# Reading a minibinder interface on a DNA repair methyltransferase

A glutamine sits on a loop of our target, offering a side chain that can both give and take hydrogen bonds. Around it lie arginines and helical surface belonging to the methylated-DNA--protein-cysteine methyltransferase of *Corynebacterium callunae*.

Target sequence: MEELDFMVLSLVDAIPPGRVATYGDIAALAGTGPRQVGRIMAEKGQLSNWWRVVRFDGGSQVAAAAKLKWESEGIAHSTGRNPKVRMQSHRLSETELLSLSVY

Our starting binder, a helical protein of 66 residues: MTLEELLEMLAEAAKEGLEEEEEDAYMKVANVVYEYAEENGLSDEELQELLRLGVDVVDEIMEAKR

Computed backbone of the complex, before any changes:
């Protein structure tokens, strides 16, 4: 596993239950771009806390599967066919993100 | 199903994901692979090969749009 891949996945696993981060949030912590975070998660993230990483607006291409996980952790989301996490309630703050250090 | 048929599914999922957001398109394709692997009882090695293929499909479509 490449060093960047390990860092990204470790940061995702460090997100507390009931909370989320955006692809951009993880990218900033890992020193990469949100596209690379998405790429790493798609290839290698199946055993990580993948449902805790969402788009900036709280949406997800895997929202149907993620919704089950969100509900189990009390992550509020909109109703309908394309649920979106209530980001104001669940997205880690900048300070909280910085506390996710894997070192 | 044939490899060609799976590639067509992955390409369609990639195009749909890229219409929304690039970083999220990879996860859409991965979800198609996970569902297929679960339904068909694929080995871990087969799953990893398809996940890499899906990432490559997204990358190829993204490059073609430039």

Every structure and outcome here is a model's prediction, untested by experiment. Each round alters the best design so far, which we call the template.

## Round 1: D24->E + Y26->V

The binder's loop residue D24 forms a salt bridge with target R55 and touches Q61. Its Y26, on helix 2, lies against target R35, G38 and R39. Can this variant out-bind the template?

No, it is predicted to fall far short. No reliable bound structure emerges. Glutamate may reach too far, or valine may cover too little, but the pair cannot tell us which.

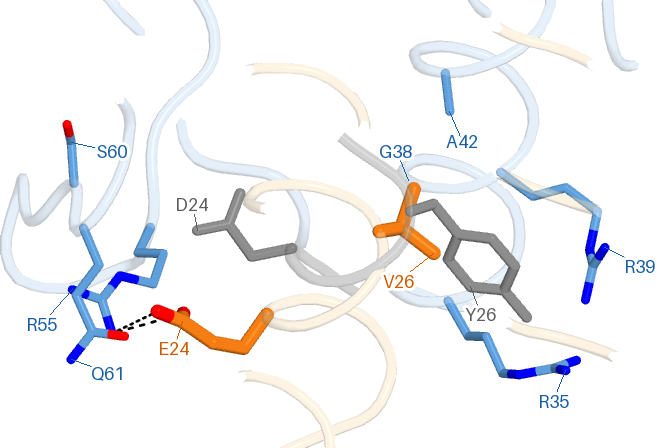
D24->E + Y26->V near target R35, R39, R55 and Q61, with old side chains gray, new ones orange and target residues blue. Only one of the repeated predictions is pictured each time, with dashes for its possible hydrogen bonds; only those that persist from model to model count as bonds in the text.

## Round 2: L51->K + M62->I

On binder helix 3, L51 only grazes target A42, E43 and Q46, while M62 rests on R35. Are these changes bad news for binding?

No, good news: predicted binding rises sharply. K51 hydrogen-bonds to target Q46 and the backbone of E43, and I62 still rests on R35. The binder's G17 and E21 also gain backbone hydrogen bonds to Q61, though Q48 loses its bond to Q46. Lysine plausibly suits this polar patch better than leucine, but the credit is shared. Both changes enter the template.

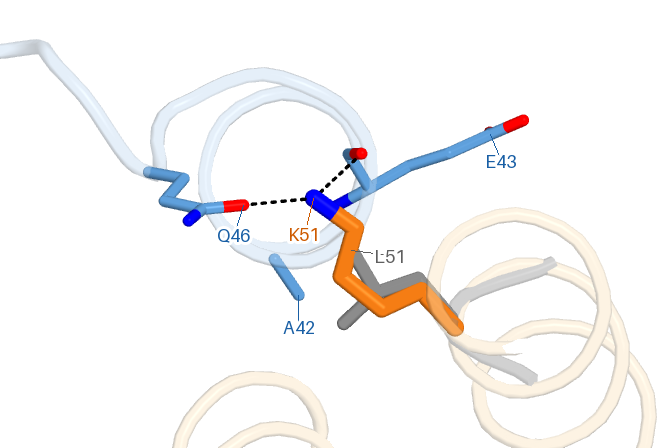
L51->K beside target A42, E43 and Q46.

## Round 3: A30->F + K51->N

Binder A30, on helix 2, sits against target A42, and K51 holds the hydrogen bonds we just met. If we can afford only improvements, does this pair qualify?

It doesn't; predicted binding goes down. F30 reaches target A42, Q46 and W50, and N51 keeps the bond to Q46 but not to the E43 backbone. Binder E20 loses a salt bridge with R55. The larger ring may nudge the binder out of position.

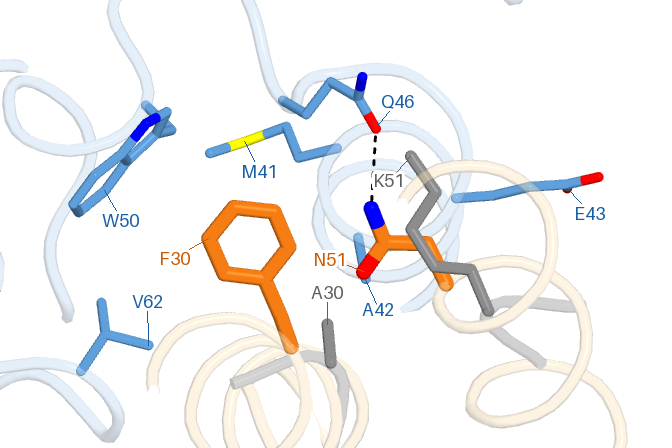
A30->F + K51->N among target A42, E43, Q46 and W50.

## Round 4: Y26->L + L47->V

In this template, binder Y26 hydrogen-bonds to target R35 as well as covering R35, G38 and R39. L47, on helix 3, just brushes Q46. Can the smaller side chains bind better?

No, the prediction is far weaker. L26 touches only R39, V47 makes no lasting contact, and the salt bridges from binder R52 to E43 and D59 to R35 disappear. Losing tyrosine is the likelier cause, since leucine has neither its flat ring nor its hydroxyl.

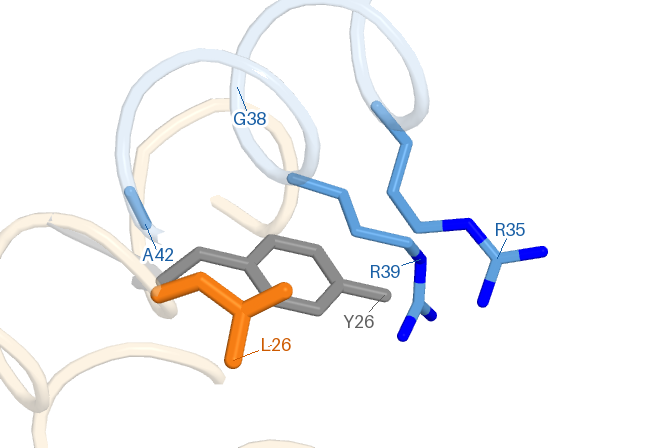
Y26->L facing target R35, G38 and R39.

## Round 5: K28->E + N31->E

Along binder helix 2, K28 leans on target Q61 and N31 on V62. Do glutamates here spell trouble?

Yes, predicted binding suffers badly, and the model cannot place the binder with confidence. Perhaps the extra negative charge crowds an already acidic stretch of the binder, or is awkward to bury against valine.

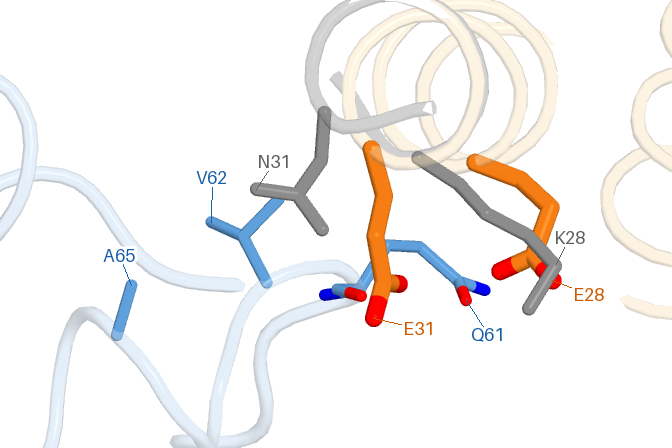
K28->E + N31->E near target Q61, V62 and A65.

## Round 6: D24->E + K51->R

Binder D24 now touches target Y23, pairs with R55, and hydrogen-bonds to both side chain and backbone of Q61. K51 bonds to Q46 and the E43 backbone. Both changes preserve charge, so do they earn a place?

They don't; expected binding drops steeply, with no trustworthy pose. Matching charge does not match geometry, and one extra methylene could pull the carboxylate at 24 out of its network. Arginine may contribute too.

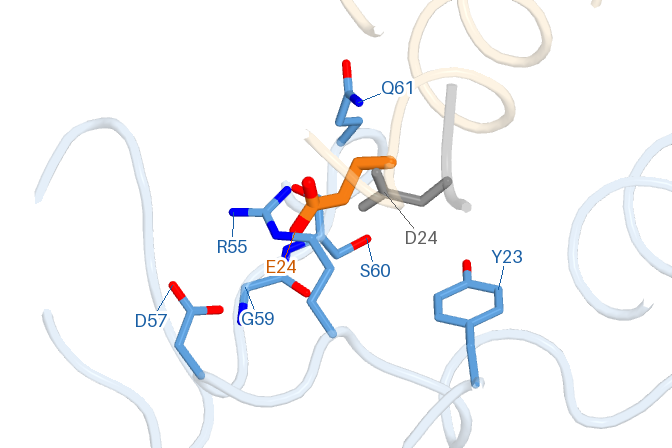
D24->E, overlaid on the earlier design's pose, near target Y23, R55 and Q61.

## Round 7: D24->E + I62->M

Binder D24, held by target R55 and Q61, is lengthened again, while I62, against R35, returns to methionine. Can this combination beat the template?

No, it falls far short in the prediction, again without a dependable complex. Methionine was compatible with a bound pose in the starting design, so suspicion settles on E24, although it is never tried alone.

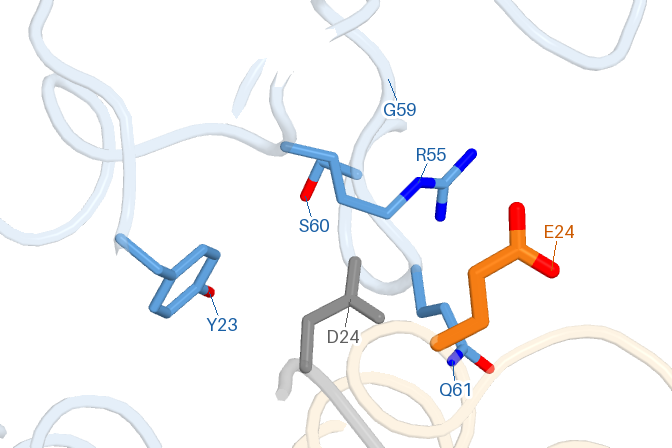
D24->E beside target R55, S60 and Q61, with the variant superimposed on the earlier pose.

## Round 8: D24->T + Y26->E

These changes replace the binder's aspartate at target R55 and Q61 and its tyrosine across R35, G38 and R39. Is moving the negative charge a problem?

Yes, modelled binding is much worse, and no convincing pose remains. Threonine cannot make a salt bridge, and glutamate, though attractive to arginines, lacks a broad ring. Position 24 seems to need both aspartate's charge and its length.

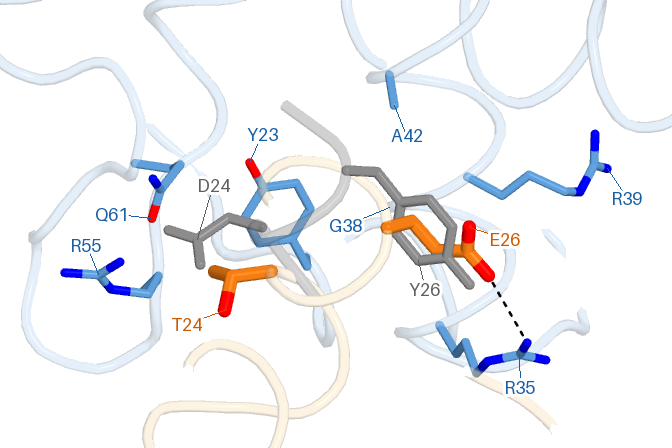
D24->T + Y26->E near target R35, R39, R55 and Q61.

## Round 9: E16->N + V55->Y

Binder E16, on helix 1, hardly meets target Q61, while V55, on helix 3, nestles against R39 and E43. Is this pair worth keeping?

It isn't; predicted binding falls a long way. N16 stays marginal. Y55 contacts target A42 and E43 and hydrogen-bonds to the A42 backbone, but binder A30 loses A42 and K51 loses its bond to Q46. The ring probably wins its contacts by displacing its neighbours.

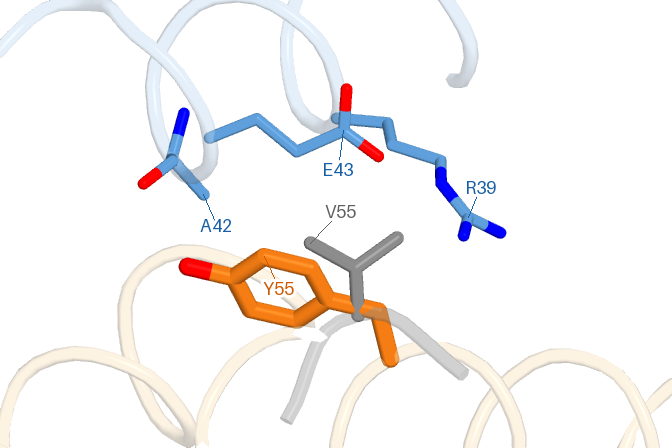
V55->Y against target R39, A42 and E43.

## Round 10: Y26->W + K51->N

Binder Y26 spans target R35, G38 and R39, and K51 bonds to E43 and Q46. Can a bigger ring and a shorter polar group out-bind them?

No, the computed result is far poorer. N51 preserves the hydrogen bonds, but W26 touches only R39, and binder G17 and E20 let go of Q61. As with leucine, the reach to R35 and G38 is gone, suggesting that tyrosine's particular shape matters more than aromatic character.

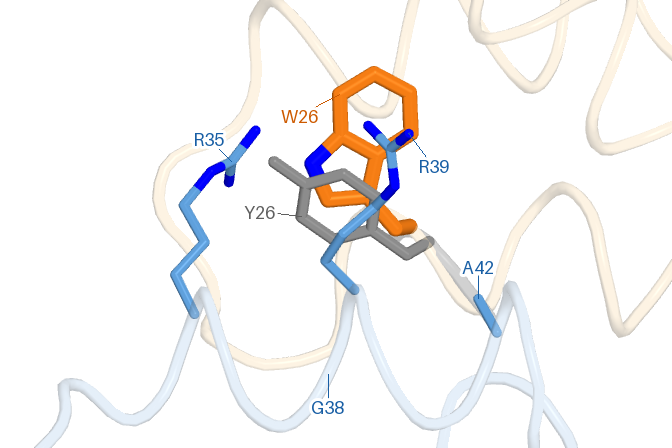
Y26->W over target R35, G38 and R39.

## Round 11: E23->R + A25->P

The binder's loop residue E23 touches the target's Y23 and P34. Binder A25, early in helix 2, skims Q61. Will binding suffer?

Yes, heavily, according to the prediction, which offers no credible pose. Arginine brings positive charge toward an arginine-rich surface, and proline may distort the backbone between binder D24 and Y26. Either could be responsible.

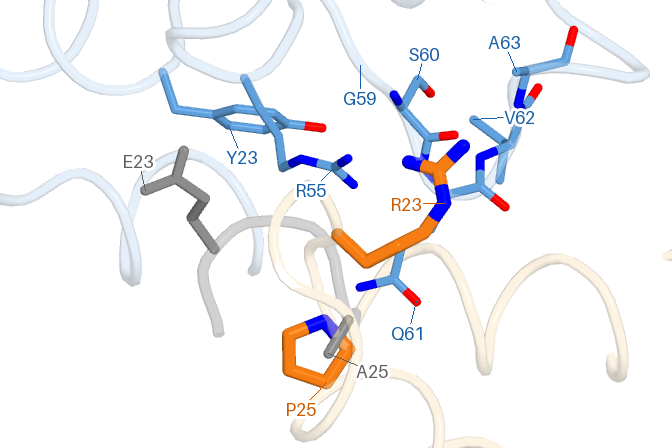
E23->R + A25->P, placed on the earlier design's pose, near target Y23, R55 and Q61.

## Round 12: E22->P + Y34->E

Binder E22 lies in the loop against target R35. Binder Y34, on helix 2, touches and hydrogen-bonds to Q46. Does this pair make the cut?

It does; predicted binding goes up. P22 scarcely reaches R35, and E34 touches Q46 without the hydrogen bond. Binder K51 also loses its bond to the E43 backbone, and D59 its bridge to R35. The contacts do not explain the gain, though proline might steady the loop. Both changes join the template.

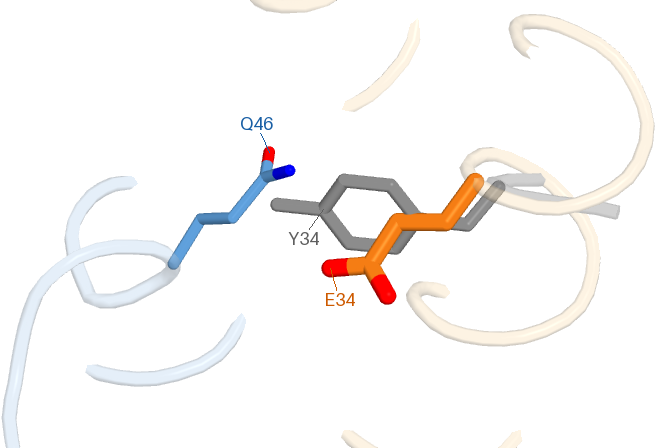
Y34->E next to target Q46.

## Round 13: L47->M + R66->Q

Binder L47 grazes target Q46, and R66, at the chain's end, has no stable partner on the target. Can changes this peripheral beat the template?

No, the variant is predicted to fall short. M47 still only grazes Q46, and Q66 stays clear. Farther away, binder E21 and D24 lose hydrogen bonds to Q61, while D24 gains one to target Y23. Nothing local accounts for the decline.

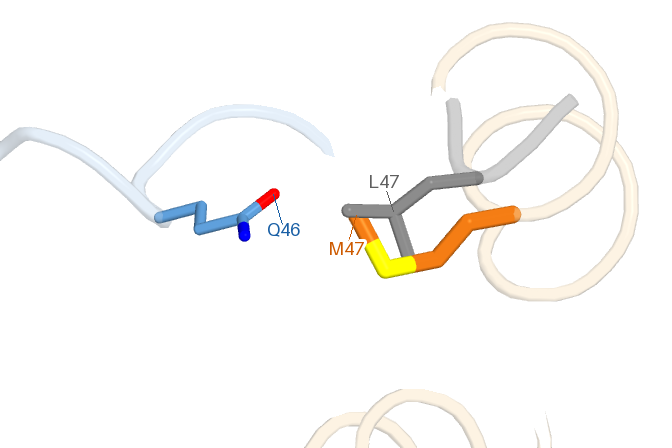
L47->M beside target Q46.

## Round 14: D59->Y + I62->Q

On binder helix 3, D59 forms a salt bridge with target R39, and I62 lies along R35. Is replacing them bad news?

Yes, expected binding drops sharply, and the binder finds no well-defined position. Tyrosine removes the countercharge to R39, and glutamine gives up a nonpolar surface suited to arginine's carbon chain. Both losses may matter.

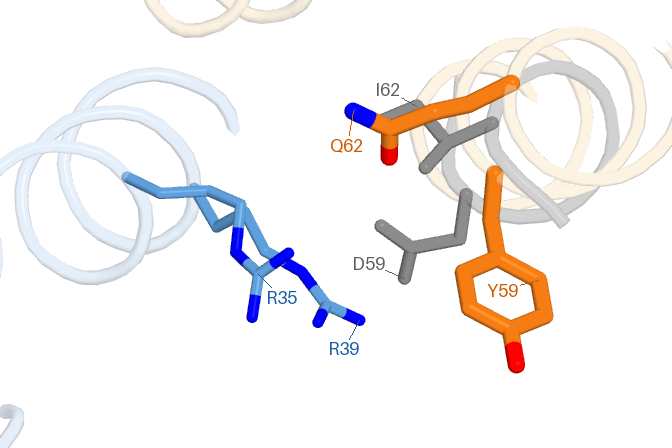
D59->Y + I62->Q facing target R35 and R39.

## Round 15: E20->N + P22->K

Binder E20, on helix 1, pairs with target R55 and touches Q61, while P22 sits at the fringe of R35. Do these changes deserve a place?

They don't; predicted binding is far lower, with the pose unresolved. Removing an acid and adding a base probably weakens attraction to the target's arginines, and the loop may also loosen without proline.

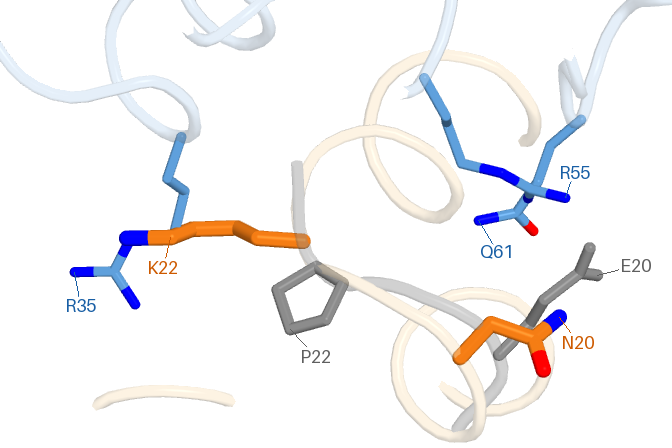
E20->N + P22->K near target R35, R55 and Q61, shown on the earlier design's pose.

## Round 16: A25->Q + A30->P

Both alanines belong to binder helix 2, where A25 brushes target Q61 and A30 meets A42. Can their replacements do better?

No, the model puts them far behind. Q25 remains marginal and P30 touches A42 and Q46, but binder G17, E20 and E21 lose contacts with Q61. Proline lacks the amide hydrogen a helix needs, so it may bend this one. Like phenylalanine, it seems a poor substitute for an unobtrusive alanine.

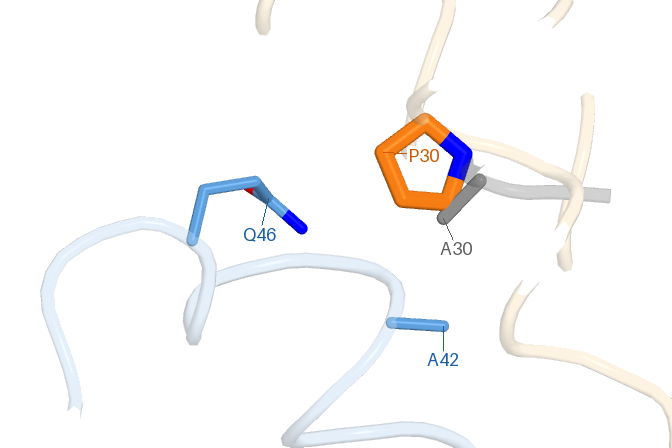
A30->P against target A42 and Q46.

## Round 17: A11->V + E20->Y

On binder helix 1, A11 makes no persistent target contact, while E20 bridges to R55 and rests on Q61. Does this pair hurt?

Yes, predicted binding suffers greatly. V11 stays away from the target. Y20 still touches R55 and Q61 but cannot form the salt bridge, and binder E21 and D24 lose hydrogen bonds to Q61. Together with asparagine's result, this points to a need for negative charge at 20.

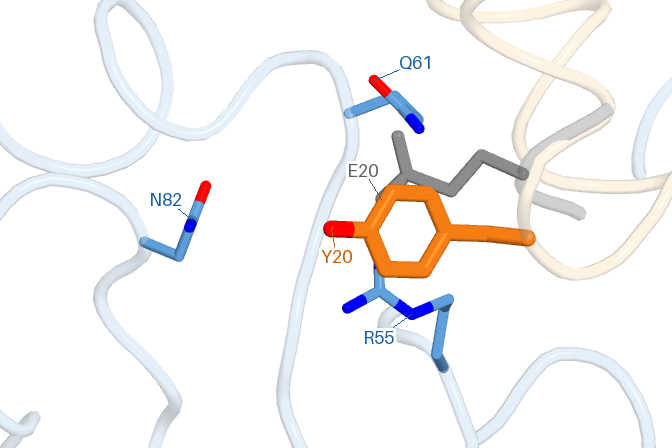
E20->Y near target R55, Q61 and N82.

## What the target asks of a binder

The best design comes from round 12 and carries L51->K + M62->I + E22->P + Y34->E. It is predicted to bind far better than the start, with a confidently modelled interface.

Its sequence: MTLEELLEMLAEAAKEGLEEEPEDAYMKVANVVEEYAEENGLSDEELQELKRLGVDVVDEIIEAKR

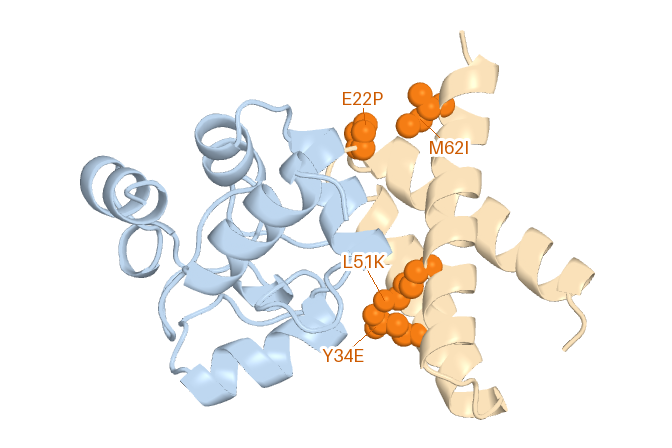
The final complex, with the target pale blue, the binder pale orange and side chains that differ from the start as orange spheres.

Because every round pairs its changes, our conclusions about single positions are inferences. At target R55 and Q61, the predictions favor binder acids of the right reach, aspartate at 24 and glutamate at 20, supported by backbone hydrogen bonds from G17 and E21.

At target R35, G38 and R39, they favor the binder's tyrosine at 26, an acid at 59, and compact nonpolar side chains at 55 and 62. Binder M27 supplies hydrophobic contact with target M41, A42, W50 and V62, with a small alanine nearby at 30. Near target Q46, the favored design has lysine at 51 to donate a hydrogen bond and glutamate at 34, along with proline in the loop at 22.

The predictions argue against replacing binder D24 or Y26, adding bulk at 30 or 55, and putting proline in helix 2. They also disfavor acids at 28 and 31 together, and the loss of negative charge facing the target's arginines at 20, 23 or 59.